Side-chain replacements in a nanobody against an SHSP domain protein

The target is an SHSP domain-containing protein from Methanosarcinaceae.

Target sequence: MVKMSPDIFSCSDDEGNLDIEIDMFGVKKENIELKMVEEGFFVRAKREETGVEYVGTYAFCCAVVPEKAVAKYVDGKLYVKVPYRESTETVDVKIQ

Starting nanobody: EVQLVESGGGLVQAGGSLRLSCVASGIRSGLPFMAWYRQPPGNERDWVATIMTDLEIYADSVKGRFTVSRDNAKNTLYLQMNSLEPEDTATYYCWDSLRQIWGQGTLVTVSS

Nothing here is measured in the lab: the structures are computed, and each effect is judged from the predicted interface.

The first mutant is T53L+L98H, with each chain numbered sequentially. The binder's T53, in CDR2, grazes target V37 and E39, and its L98, in CDR3, rests on target A59. Predicted binding is about the same, so the starting nanobody remains the parent sequence. The leucine settles against target V37 and the histidine still reaches target A59, which suggests some tolerance at both positions.

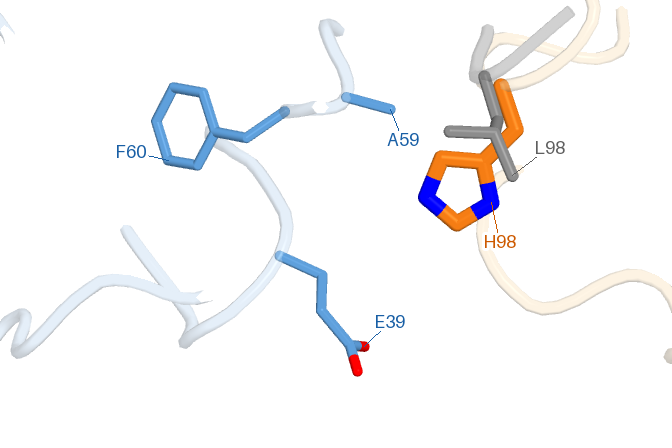
L98H beside target E39, A59 and F60, with the old side chain gray, the new one orange and target residues blue. In every panel, a dashed line is a polar contact in that particular model; some don't hold up in repeat predictions, and the text doesn't count them.

M52L+I57F changes two CDR2 residues: the methionine lies against target V37 and F41, and the isoleucine against target F42. Predicted binding is stronger, and this becomes the parent sequence. The leucine keeps both of those contacts, while the phenylalanine spans target K35 and F42. A ring plausibly covers the lysine's aliphatic stem and the neighboring aromatic well, though either replacement could be responsible.

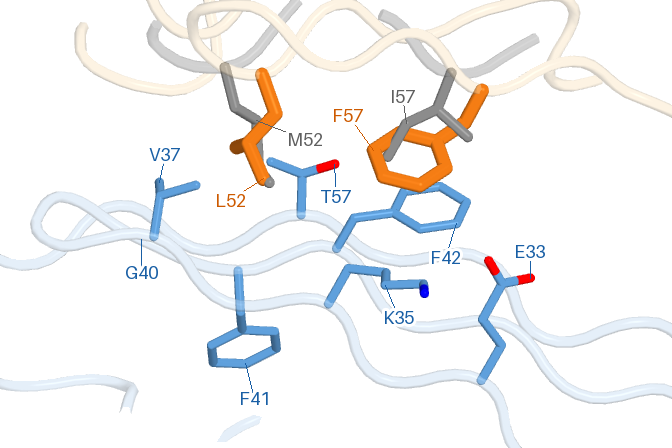
M52L and I57F with target K35, V37, F41 and F42.

In F33L+F57Y, the CDR1 phenylalanine at 33 starts out covering target E39, G40 and A59, and binder F57 covers target K35 and F42. The predicted effect is neutral, and neither replacement is kept. The leucine lets go of target G40, the tyrosine retains both partners, and binder T50 gains a hydrogen bond to target T57. Small gains and losses may cancel.

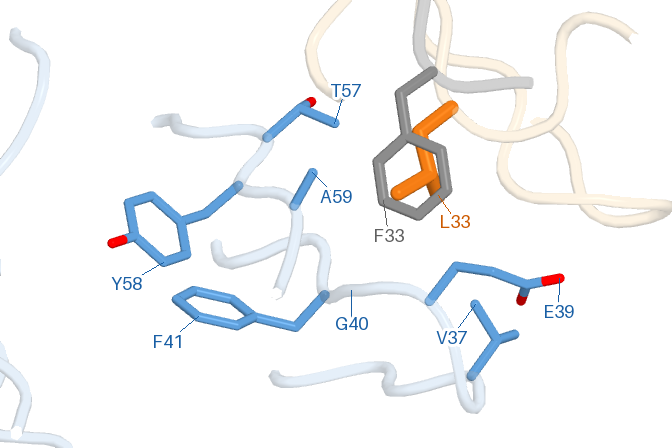
F33L near target E39, G40 and A59.

T53M+L55F alters two CDR2 residues that only brush target V37, the threonine also skimming target E39. The mutant comes out behind in the prediction. The methionine now leans on target E39 and the phenylalanine on target V37, so contact is closer and does not explain the loss.

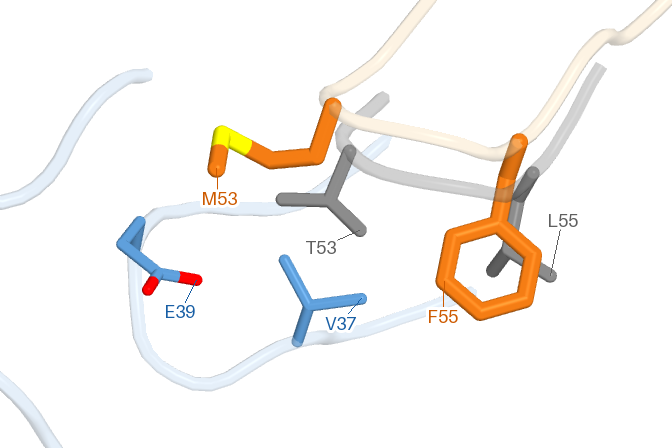
T53M and L55F beside target V37 and E39.

Next is L52V+Y58G. Binder L52 sits against target V37 and F41, and binder Y58 makes a backbone hydrogen bond to target R44. The result is a predicted loss, with no reliable placement of the nanobody. Valine may be too short for the hydrophobic patch, and glycine may loosen the backbone that makes the bond.

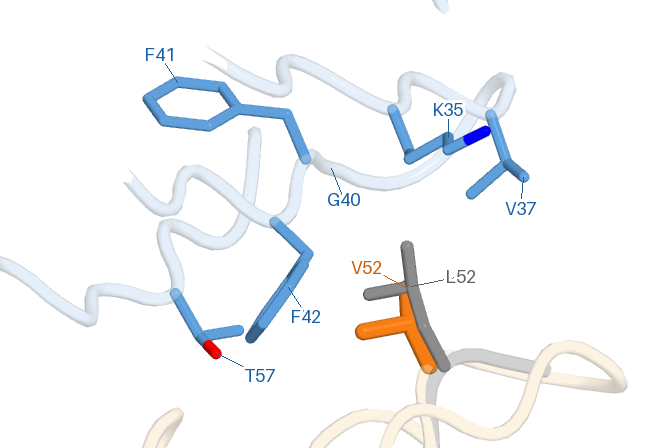
L52V with target V37, F41 and F42.

L52Q+F57W replaces the leucine on target V37 and F41 and the phenylalanine on target K35 and F42. Predicted binding is far weaker, and the complex is too uncertain to read contacts from. A polar amide is probably costly to bury on this surface, and the indole may be too large.

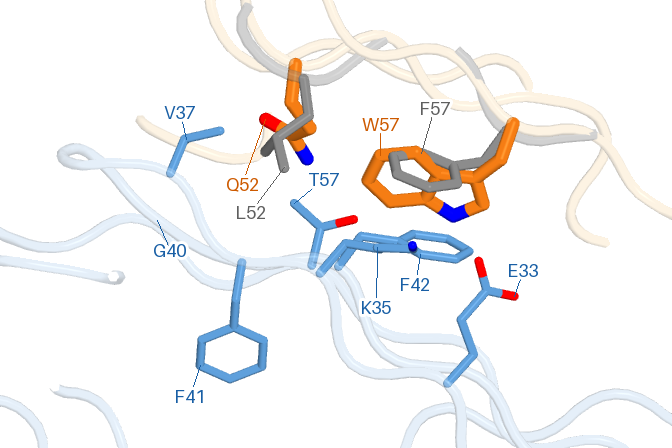
L52Q and F57W laid onto the parent's pose, near target K35, V37, F41 and F42.

With F33D+T50V, the binder gives up the ring over target E39, G40 and A59 and a CDR2 threonine touching target F42. The predicted effect is strongly negative, and no dependable binding mode emerges. Aspartate would put a negative charge beside target E39, while valine lacks the hydroxyl that can bond to target T57. Either could hurt.

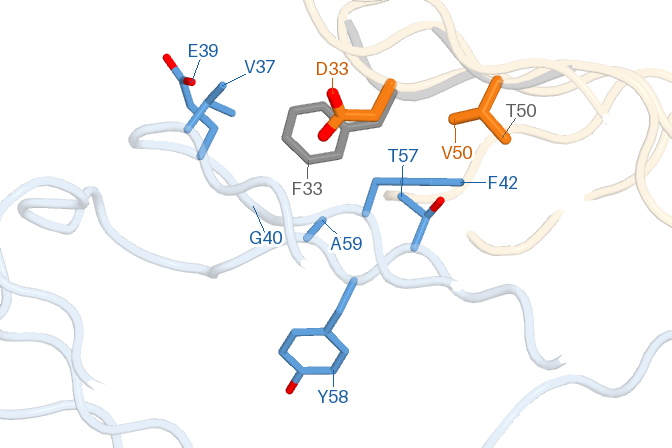
F33D and T50V overlaid on the parent's pose, with target E39, F42, T57 and A59.

T50R+Y58N changes that same threonine on target F42, along with the tyrosine whose backbone bonds to target R44. The pair is predicted to weaken binding greatly. The nanobody's position is uncertain, but a long, charged arginine seems hard to accommodate in a threonine's space.

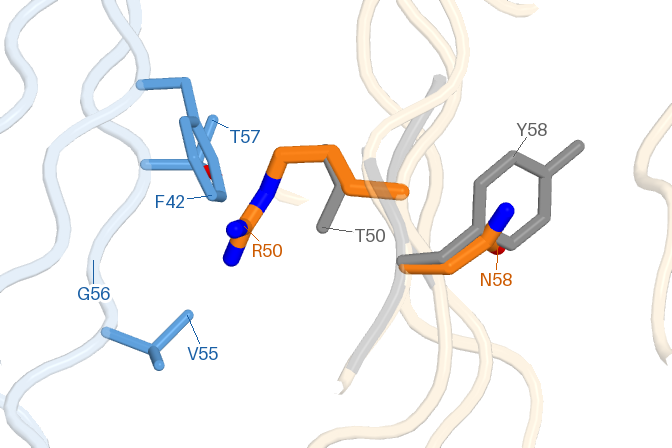
T50R and Y58N superimposed on the parent's pose, by target F42, V55 and T57.

In F57V+A59Y, binder F57 begins against target K35 and F42, and binder A59 just reaches target K3. Predicted binding is essentially unchanged, and the parent sequence stays. Valine keeps both partners, and the tyrosine skims target M1, R44 and E53. The backbone bond to target R44 goes, but binder L55 closes onto target K35 and V37, perhaps compensating. A ring at 57 is apparently dispensable in this setting.

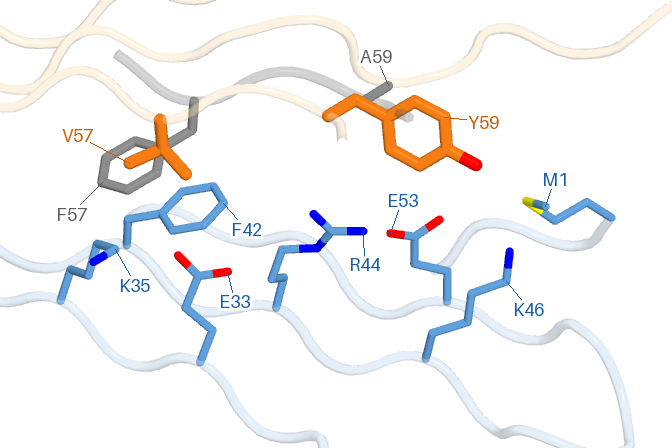
F57V and A59Y among target M1, K35, F42, R44 and E53.

L55G+F57L removes a leucine lightly touching target V37 and the ring on target K35 and F42. A large predicted loss follows, without a trustworthy model of the complex. Since binder L55 moves in when 57 is valine, trimming both side chains may leave nothing to compensate.

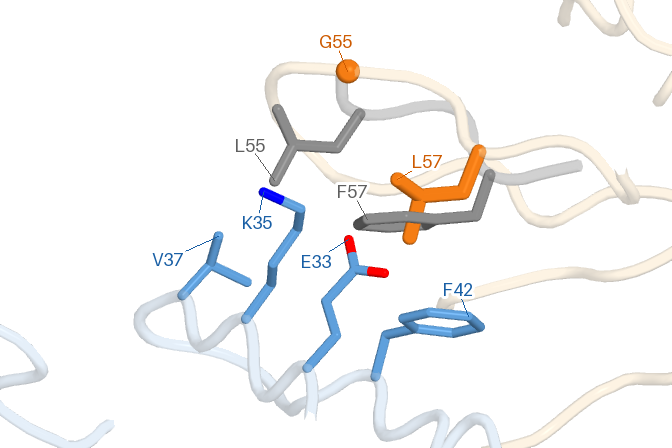
L55G and F57L near target K35, V37 and F42.

T53S+S97A involves the threonine grazing target V37 and E39 and a CDR3 serine resting on target T57. It comes out ahead in the prediction, and both replacements enter the parent sequence. The new serine only brushes target V37, the alanine meets target T57 and Y58, and binder T50 hydrogen-bonds to target T57. A methyl at 97 may sit against this strand more easily than a hydroxyl, though the two replacements are not separated.

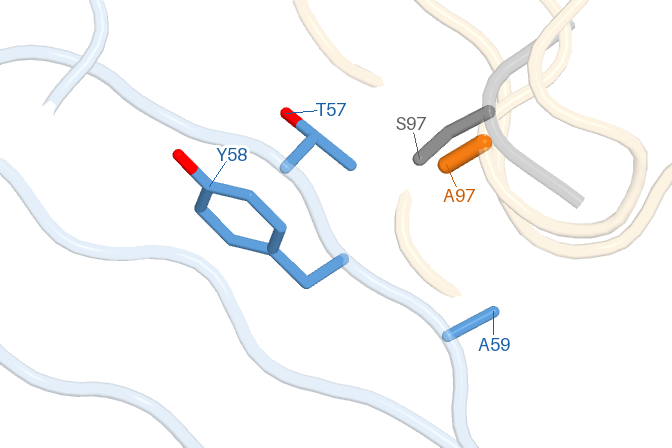
S97A beside target T57, Y58 and A59.

In T50F+W95Y, the threonine supplies that hydrogen bond and touches target F42, while the CDR3 tryptophan has only glancing contact with target T57. Predicted binding is much weaker, and the nanobody cannot be placed with confidence. Phenylalanine cannot make the bond and probably crowds the site.

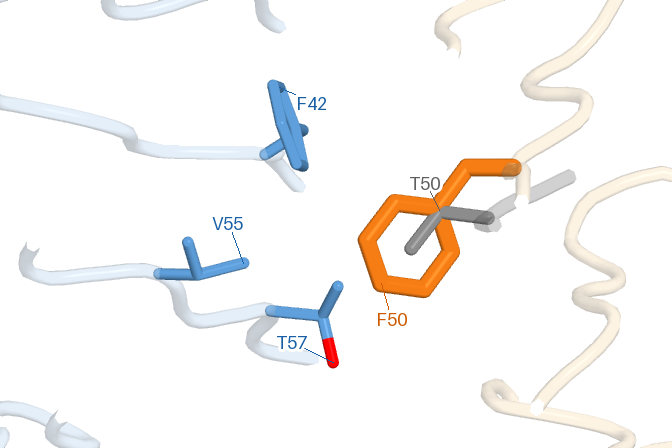
T50F with target F42, V55 and T57.

F33V+Q100R replaces the ring now lying across target V37, E39, G40 and A59, and a CDR3 glutamine with no persistent target contact. The predicted gain is large, and this becomes the parent sequence. Valine holds target E39 and A59, and arginine just reaches target Y58. Binder P32, W47 and L52 pick up target E39, K3 and G40, respectively. The smaller residue may let the surfaces settle closer, and the added positive charge may suit an acidic target, but the credit cannot be divided.

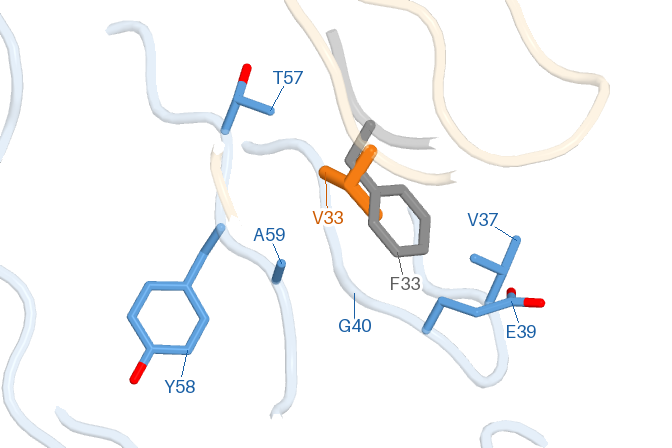
F33V near target V37, E39, G40 and A59.

A59Y+A97W enlarges two binder alanines, the first grazing target K3 and the second tucked against target T57 and Y58. The predicted effect is negative. The tyrosine now contacts target K3, but the framework suffers: binder D46 loses its salt bridge to that lysine, and binder W47 leaves target K3 and R44. The new tryptophan keeps only target T57. The added bulk seems to displace useful contacts.

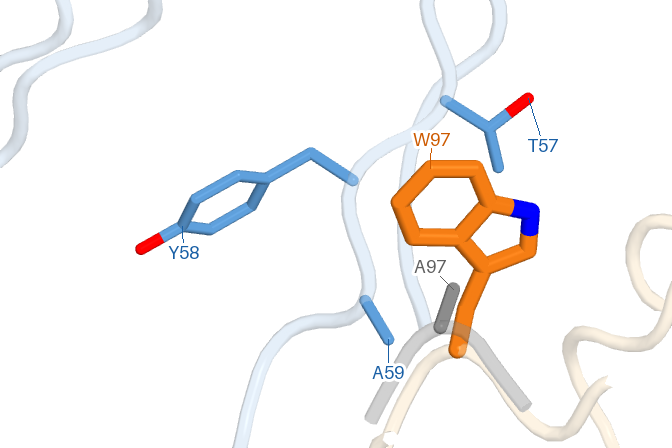
A97W beside target T57, Y58 and A59.

V33L+R100K exchanges the valine on target E39 and A59 and the arginine skimming target Y58. It comes out far behind in the prediction. Leucine touches the same residues, lysine finds no stable partner, and CDR2 shifts its contacts from target G40 and V37 toward target K35 and E33. A longer residue at 33 may undo the close fit, or arginine may offer something beyond charge.

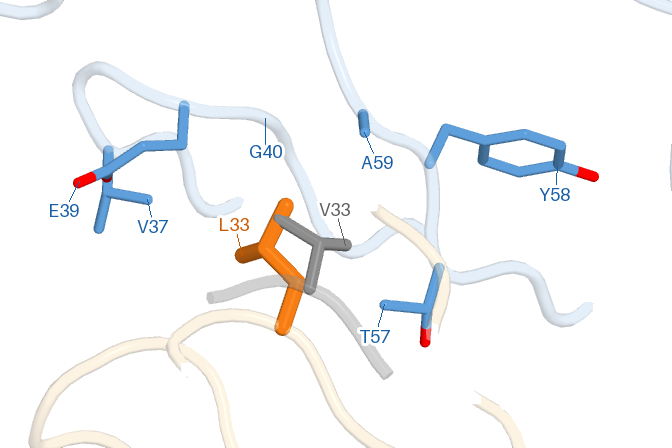
V33L with target V37, E39, G40 and A59.

In S53W+F57W, the serine starts against target V37 and the phenylalanine against target K35 and F42. The replacements are predicted to weaken binding sharply. Binder W53 and W57 form new hydrogen bonds to target E39 and E33, respectively, while binder L52 loses target G40. Bonds to exposed glutamates probably repay little of the cost of fitting two indoles.

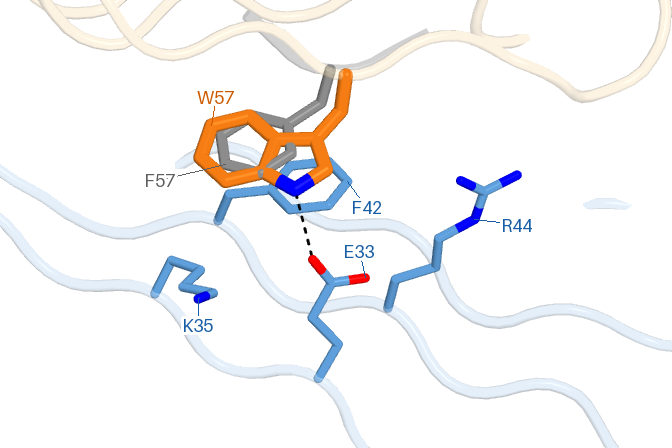
F57W near target E33, K35 and F42.

A35G+L52F changes a CDR1 alanine in faint contact with target T57 and the leucine seated on target V37, G40 and F41. Predicted binding is far weaker. The phenylalanine trades target G40 for F42, and binder A97 comes away from target T57 and Y58. The ring may prop the interface open, or the glycine may weaken the support beneath it.

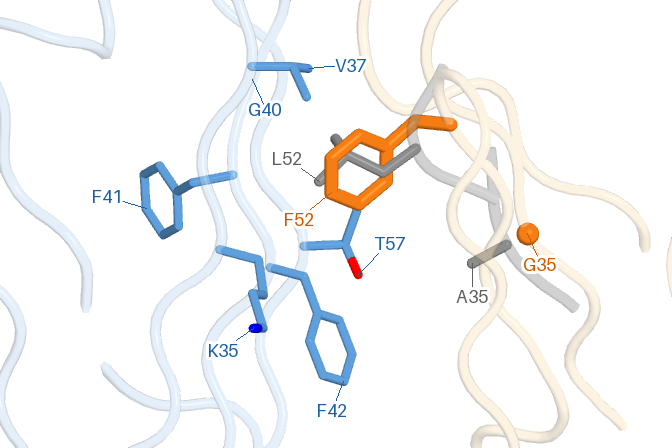
A35G and L52F with target V37, G40, F41, F42 and T57.

L52I+F57L again replaces the leucine on target V37, G40 and F41, together with the ring on target K35 and F42. The predicted loss is large. Both new residues keep those partners, and binder L55 adds target K35, so the contacts offer no explanation. Side-chain shape may matter more than which neighbors are touched.

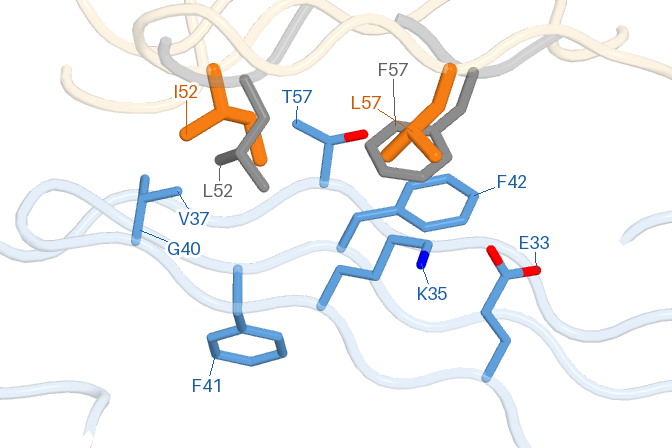
L52I and F57L among target K35, V37, G40, F41 and F42.

T50Q+F57L replaces the threonine that touches target F42 and bonds to target T57, and the phenylalanine on target K35 and F42. The predicted effect is strongly negative. Those contacts survive, hydrogen bond included, but binder A97 loses target T57 and Y58, and binder K63 approaches the like-charged target R44. The longer glutamine may keep its bond by shifting the nanobody, although leucine at 57 could equally be at fault.

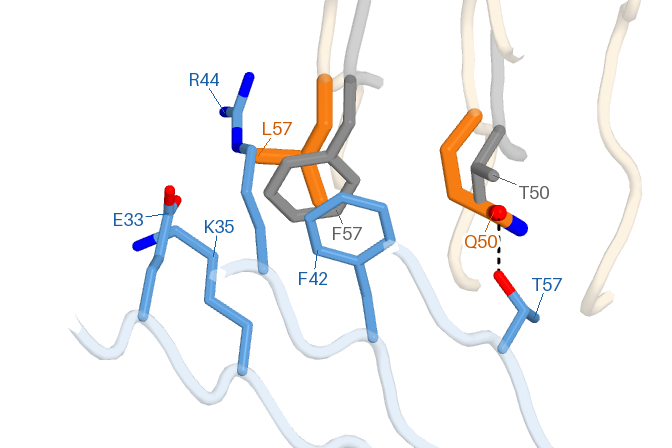
T50Q and F57L beside target K35, F42, R44 and T57.

The best design is F33V+M52L+T53S+I57F+S97A+Q100R, with a confidently modelled interface and far stronger predicted binding than the start.

Final sequence: EVQLVESGGGLVQAGGSLRLSCVASGIRSGLPVMAWYRQPPGNERDWVATILSDLEFYADSVKGRFTVSRDNAKNTLYLQMNSLEPEDTATYYCWDALRRIWGQGTLVTVSS

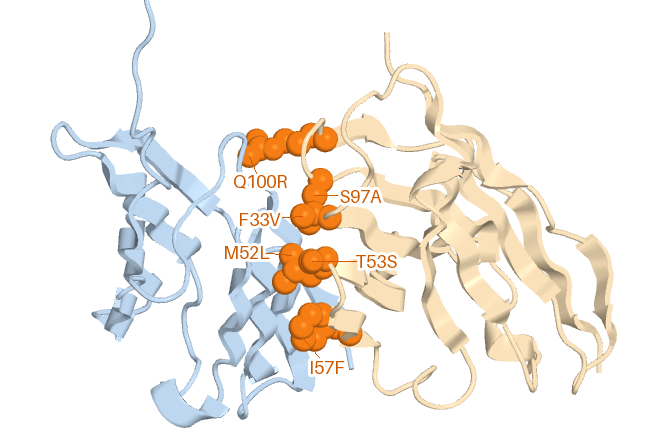
The whole final complex, with the target pale blue, the binder pale orange and side chains that differ from the start as orange spheres.

The predictions favor a binder that lies close against the target's strands, using mostly compact side chains. In CDR2 that means threonine at 50, hydrogen-bonded to target T57, leucine at 52 on target V37, G40 and F41, and phenylalanine at 57 across target K35 and F42. Tyrosine and valine at 57 each appear in a neutral mutant. Small residues are favored around this core: valine at 33 on target E39 and A59, serine at 53 on target V37, and alanine at 97 on target T57 and Y58. Arginine at 100 accompanies the valine and may share its credit.

The modelled interface also draws on residues present from the start. Binder W47 covers target K3, F42, R44 and V55, binder L98 meets target A59 and C61, and the backbone of binder Y58 bonds to target R44. Binder D46 and D60 form salt bridges with target K3 and K46, respectively.

The predictions disfavor an acid at binder position 33, every tested departure from T50 or L52, leucine at 57, tryptophan at 53, 57 or 97, and glycine at 35, 55 or 58. All these replacements come in pairs, so the warnings that recur, at 50, 52 and 57, are the best supported.